# Substitutions in an antibody Fv against a bacterial GIY-YIG nuclease family protein

Target, a bacterial GIY-YIG nuclease family protein: MENFSKKEIKEQYKNRIVIGGVYCIKCNGNGRTWIKSTKDITGQINKLNFFVSTNSCPEPGMYSEWNQYGANSFSFTILEEIKKGETQTDREFAEDICVLYDMWMEKQQQESVEI

Starting Fv, with heavy (HC) and light (LC) chains each numbered sequentially: VH: EVQLVESGGGLVQPGGSLRLSCAASGFAIYDSSMNWVRQAPGKGLEWVGEIKGVSRGITTHYAESVKGRFTISRDDSKNSLYLQMNSLKTEDTAVYYCARFITDYNIFGGNQAGGDPWGQGTTVTVSS VL: DIVMTQTPLSLSVTPGQPASISCKSSQSLLSEIGLIRLNWVLQKPGQSPQRLIYEASNRDSGVPDRFSGSGSGTDFTLKISRVEAEDVGVYYCMQSLEGYTFGQGTKLEIK

Modelled complex:
Amino acid sequence: MENFSKKEIKEQYKNRIVIGGVYCIKCNGNGRTWIKSTKDITGQINKLNFFVSTNSCPEPGMYSEWNQYGANSFSFTILEEIKKGETQTDREFAEDICVLYDMWMEKQQQESVEI
Amino acid sequence: EVQLVESGGGLVQPGGSLRLSCAASGFAIYDSSMNWVRQAPGKGLEWVGEIKGVSRGITTHYAESVKGRFTISRDDSKNSLYLQMNSLKTEDTAVYYCARFITDYNIFGGNQAGGDPWGQGTTVTVSS
Amino acid sequence: DIVMTQTPLSLSVTPGQPASISCKSSQSLLSEIGLIRLNWVLQKPGQSPQRLIYEASNRDSGVPDRFSGSGSGTDFTLKISRVEAEDVGVYYCMQSLEGYTFGQGTKLEIK
């Protein structure tokens, strides 16, 4: 096992590949969907796995469906990934994520009407 | 019910052109990786290309064997996928399938609704 | 391009016996977000292909539990614990990391 200083660990984290994006959680019991975004897809997946492992609903807005249909009635789909640029600031990346989220929300609203 | 239905196949001479269509129902094609896959008689599956529903643009990728000759497009208002095939060769003779590929991850222990549907295929024959 | 290599290309199996299909990729199929971009697809005689397994080991809806997938990196395996007559067809592995590429296919027959 390699031992790293506190500074070296911080620098490795700072230089890691950062993949954000937009994802969809769907309750198959009633067809309801939630489109969400994240600056860190891996971190979000780990967070969701933790909630499921403790049998806890990951979002307040899902409590009704979670209690009525259970966790295994839900699905998780990654809609789009976006890689943080090497020279991109955290603020610039968050702005890109926000724009991406808004575009996906518009597409879902249009498709919900047509479907 | 999620469905994909291909059409537009037929007989064409080498050097000719043909346009395939794929009508989707039960889901919106813009939120998925839509793909063309072909199967020559007695042969295995060969990926032809994809079109992704990205928020800021439409991104296409093609197999090397068709690059420069085939173009994938979509019409979100008709929920339809297209394959424009130009400069056709006898080697392009195949059944052409459209298919939806999406990225799933099994967090909640359930199965993805609808799965990865494939159409029934349309036959393209390139022959003198 | 990622090359996908399947072995064997043909299997003849007595009903009730196990079957195993190997798939190797020319590069790791682990994505930058930690997902394994390997799928298994079955084409039954006279039918369109359909997905059996996604993310190397997750069964699609309606797929019997006698099918199991495993592997990571470049080496993957599909196992059928007890082959049934309805399992005949051609099995393909498919990478979805960079575009899509199918293996050559493995034809499963009942002897």

All structures and changes in binding reported here are computed predictions, not measurements.

## 1. HC R56V

The HC R56V form of the binder is predicted to grip the target far less tightly than the starting design. In CDR-H2, the arginine rests against target M103; with valine, the complex cannot be modelled reliably. A short, branched side chain may fail to supply the reach this loop needs in the starting design, which remains the current lead.

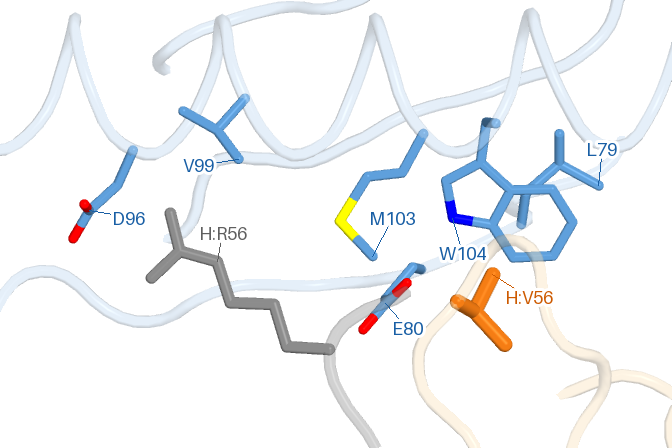
HC R56V laid onto the earlier pose, with the old side chain gray, the new one orange and target residues, including E80, V99 and M103, blue. Each close-up shows one of several predicted models, with close polar atoms joined by dashes; the text counts only contacts that most of the models share.

## 2. LC R37E

The check on LC R37E flags predicted affinity as down. This CDR-L1 arginine forms a salt bridge with target E81, and the mutant has no dependable placement. Reversing the charge probably turns an attraction into repulsion between two carboxylates.

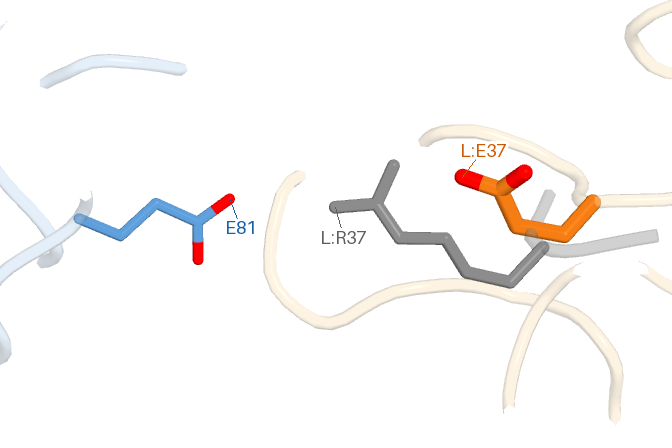
LC R37E with target E81.

## 3. HC G110L

Mutant HC G110L is annotated as strongly affinity-lowering in the prediction. The CDR-H3 glycine only grazes target N72, and the leucine mutant yields no trustworthy complex. So slight a contact does not explain the loss; the loop may need glycine's small size or backbone freedom.

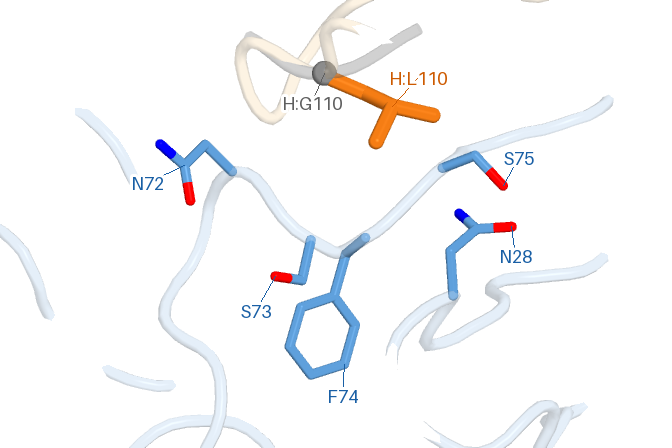
HC G110L with target N28, N72, S73, F74 and S75.

## 4. HC V54R

On a quick computational pass, HC V54R seems to hurt binding badly. The CDR-H2 valine lies at the edge of contact with target E80 and K107. Arginine could in principle pair with the glutamate, but no convincing bound arrangement emerges. Its bulk, or its charge near the target lysine, may be responsible.

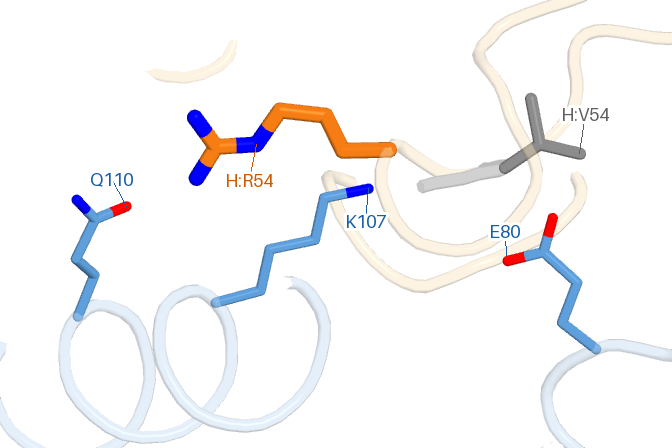
HC V54R laid onto the earlier pose, with target E80, K107 and Q110.

## 5. HC Y30R

Introduced into the current lead, HC Y30R roughly preserves predicted binding. The CDR-H1 tyrosine lies against target W104, K107 and E111 and hydrogen-bonds to the K107 backbone, whereas arginine keeps only the E111 contact.

CDR-H3 contacts also shift. HC D104 gains a hydrogen bond to target T77 and HC Y105 a backbone bond with target F76, while HC T103 loses its backbone bond and packing with target I78. Gains and losses may cancel, and the substitution is not kept.

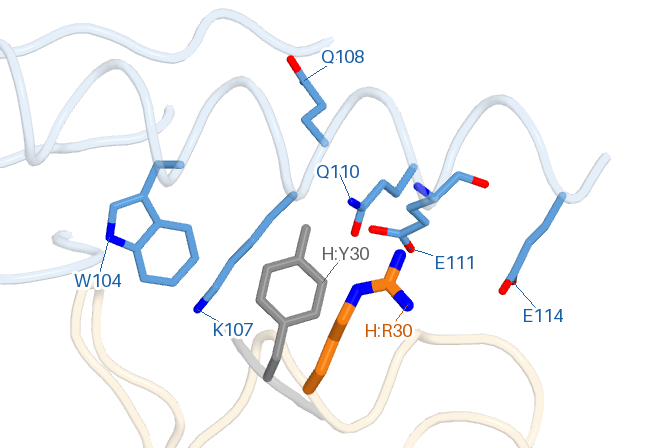
HC Y30R with target residues including W104, K107 and E111.

## 6. HC F108H

Carrying HC F108H, the binder forms a modelled interaction far weaker than that of the current lead. This CDR-H3 phenylalanine nestles among target I25, V52, W66, F74, S75 and F76, a largely hydrophobic pocket. The histidine mutant cannot be placed with confidence. Its smaller, polar ring probably fills the pocket poorly and costs more to remove from water.

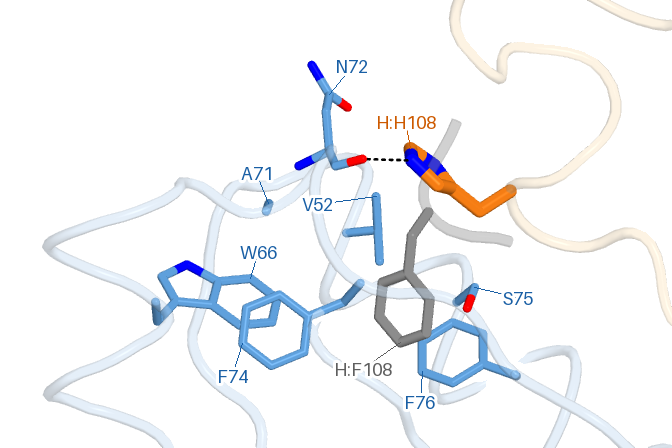
HC F108H with target residues including V52, W66, F74 and F76.

## 7. HC Y105V

The HC Y105V form is predicted to hold the target far more tightly. The CDR-H3 tyrosine contacts target I45 and F76. Valine keeps both, adds target I78 and forms a backbone-to-backbone hydrogen bond with F76. Elsewhere, HC D104 gains a hydrogen bond to target T77, and framework residue HC D76 meets target K107.

Valine favors an extended backbone, so it plausibly helps the loop pair with the target strand while fitting the nonpolar surface beside it. This mutant becomes the current lead.

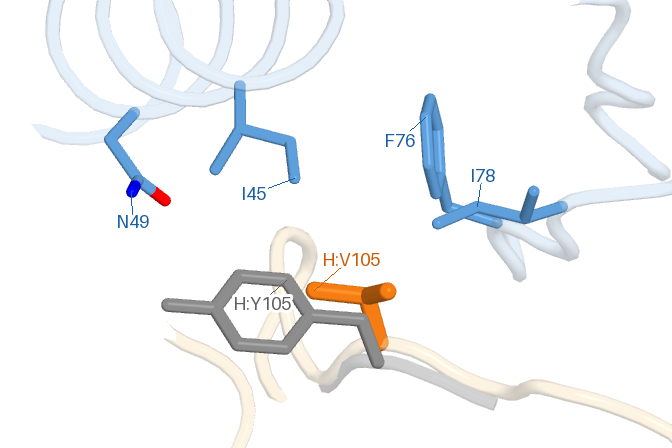
HC Y105V with target I45, N49, F76 and I78.

## 8. HC G57R

For HC G57R, the predicted affinity flag is up. The CDR-H2 glycine scarcely reaches target E80. Arginine forms a salt bridge with that residue and also lies along target L100 and M103. It seems to suit this mixed patch, offering a charged tip to the acid and an aliphatic stem to the nonpolar helix face. The substitution joins HC Y105V in the current lead.

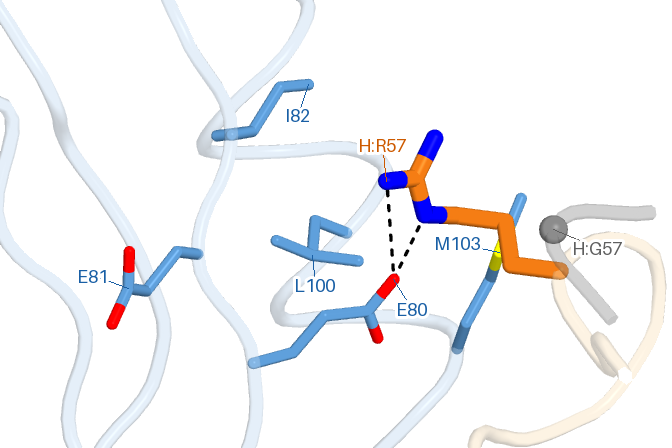
HC G57R with target residues including E80, L100 and M103.

## 9. HC Y30K

The prediction marks mutant HC Y30K as essentially affinity-preserving. Lysine retains the tyrosine's contacts with target K107 and E111 but gives up W104, and HC D76 loses its packing and salt bridge with target K107. The contacts do not show why these losses cost so little, though a positive charge near target E111 might compensate. The current lead is unchanged.

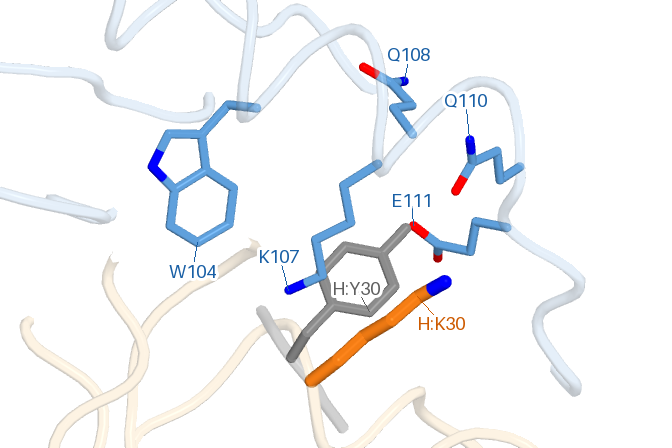
HC Y30K with target residues including W104, K107 and E111.

## 10. HC G109I

At a quick look, HC G109I seems to damage predicted binding severely. This CDR-H3 glycine just brushes target N72, and isoleucine leaves the binding geometry unresolved. As at neighboring HC G110, a bulky side chain may crowd or distort the loop, perhaps unseating HC F108.

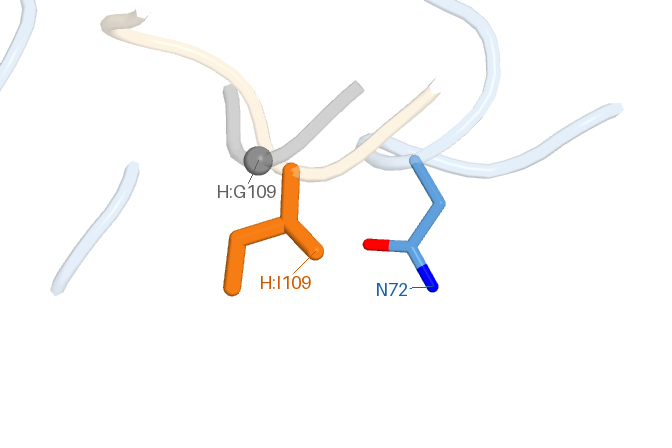
HC G109I with target N72.

## 11. HC Y30W

Built into the current lead, HC Y30W leaves computed binding about the same. Tryptophan keeps the tyrosine's contacts with target W104, K107 and E111 and adds Q108, without evident benefit. Together with the arginine and lysine mutants, this suggests a position that accepts varied large side chains. Tyrosine stays.

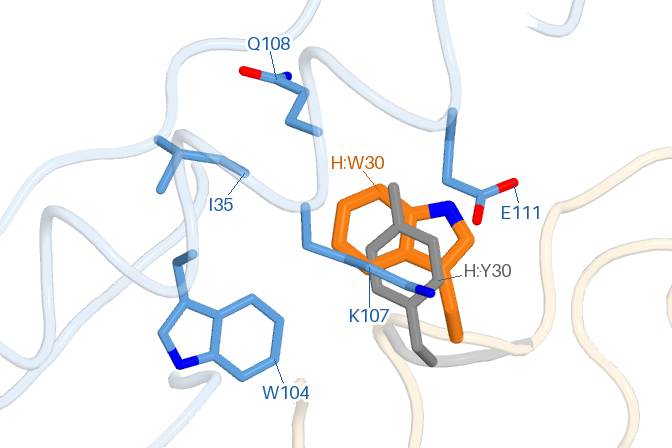
HC Y30W with target residues including W104, K107, Q108 and E111.

## 12. HC I107V

With HC I107V, the binder forms an interaction expected to roughly match that of the current lead. The CDR-H3 isoleucine touches target I45, L48 and F76, and valine keeps the latter two. A backbone hydrogen bond between HC N111 and target N28 also disappears. The remaining hydrophobic contact appears sufficient, but the substitution is not carried forward.

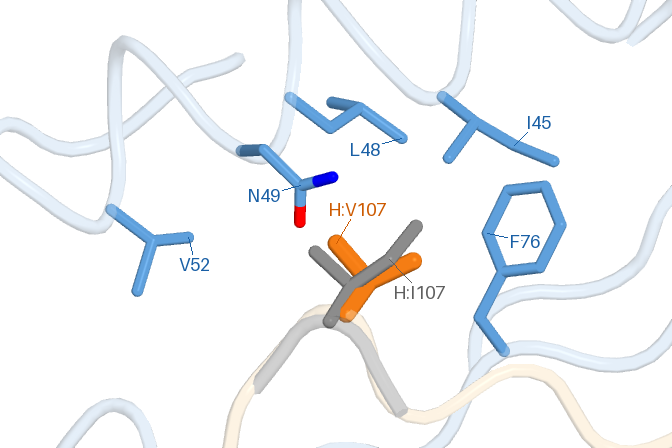
HC I107V with target residues including I45, L48 and F76.

## 13. HC R56I

The HC R56I form is predicted to grip the target about as tightly as the current lead. Here the arginine only skims target V99 and M103. Isoleucine makes similarly faint contact with target I82, L100 and M103, and HC S55 loses its contact with M103.

This contrasts with the large loss for HC R56V. HC R57 may now anchor the loop, or isoleucine's extra carbon may matter; both background and side chain differ, so the two explanations cannot be separated. Arginine is retained.

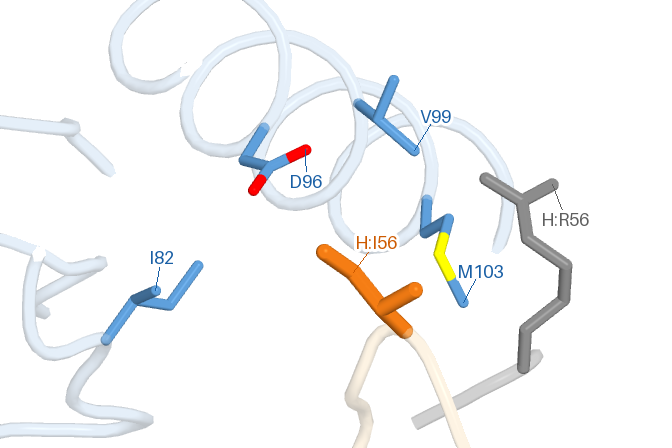
HC R56I, with the old binder laid onto the new pose beside target I82, D96, V99 and M103.

## 14. HC D31A

The check on HC D31A flags predicted affinity as up. The CDR-H1 aspartate has only marginal contact with target L79 and W104, whereas alanine sits against target I115. HC Y30 also gains contact with I115, and HC A28 and framework residue HC N79 meet target V113. Removing a charge from nonpolar surroundings may let the target's C-terminal tail settle against the binder. The substitution is kept.

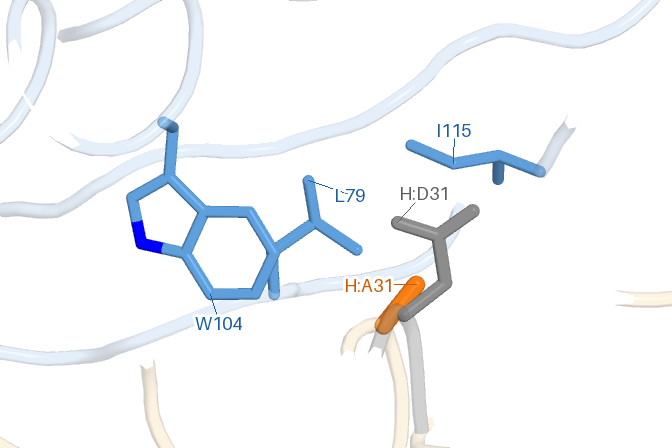
HC D31A with target L79, W104 and I115.

## The resulting design

The best design overall combines HC D31A, G57R and Y105V, and is predicted to bind far better than the start, with a confidently modelled interface.

Its sequence: VH: EVQLVESGGGLVQPGGSLRLSCAASGFAIYASSMNWVRQAPGKGLEWVGEIKGVSRRITTHYAESVKGRFTISRDDSKNSLYLQMNSLKTEDTAVYYCARFITDVNIFGGNQAGGDPWGQGTTVTVSS VL: DIVMTQTPLSLSVTPGQPASISCKSSQSLLSEIGLIRLNWVLQKPGQSPQRLIYEASNRDSGVPDRFSGSGSGTDFTLKISRVEAEDVGVYYCMQSLEGYTFGQGTKLEIK

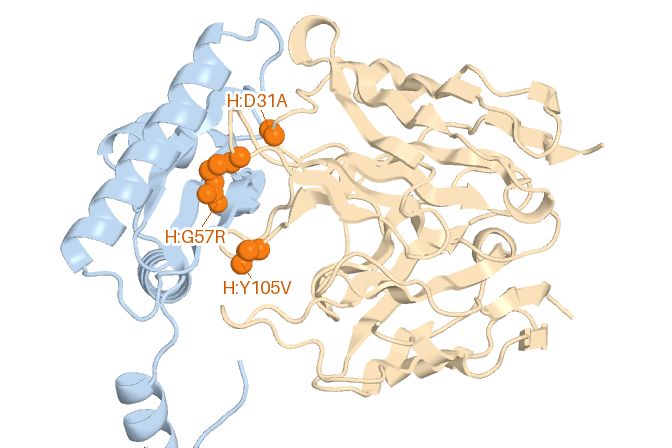
The whole complex, with the target pale blue, the binder pale orange and the side chains changed by HC D31A, G57R and Y105V as orange spheres.

## What this target wants from a binder

The predictions favor a CDR-H3 that pairs with a target strand, through backbone bonds from HC T103 to target I78 and from HC V105 to target F76. They prefer compact valine to tyrosine at HC 105, accept isoleucine or valine at HC 107, and favor phenylalanine at HC 108 for the hydrophobic pocket.

Around this core, they favor complementary charges: HC R57 opposite target E80 and LC R37 opposite target E81. LC E32 also pairs with target K83, although that position is untested. Small, nonpolar alanine at HC 31 suits the target's tail, while HC 30 accepts the aromatic and basic residues tried.

The predictions argue against bulk in place of glycine at HC 109 or 110, histidine at HC 108, arginine at HC 54 and an acid at LC 37. HC 56 calls for caution, since valine fares badly without HC R57 and isoleucine is merely tolerated alongside it.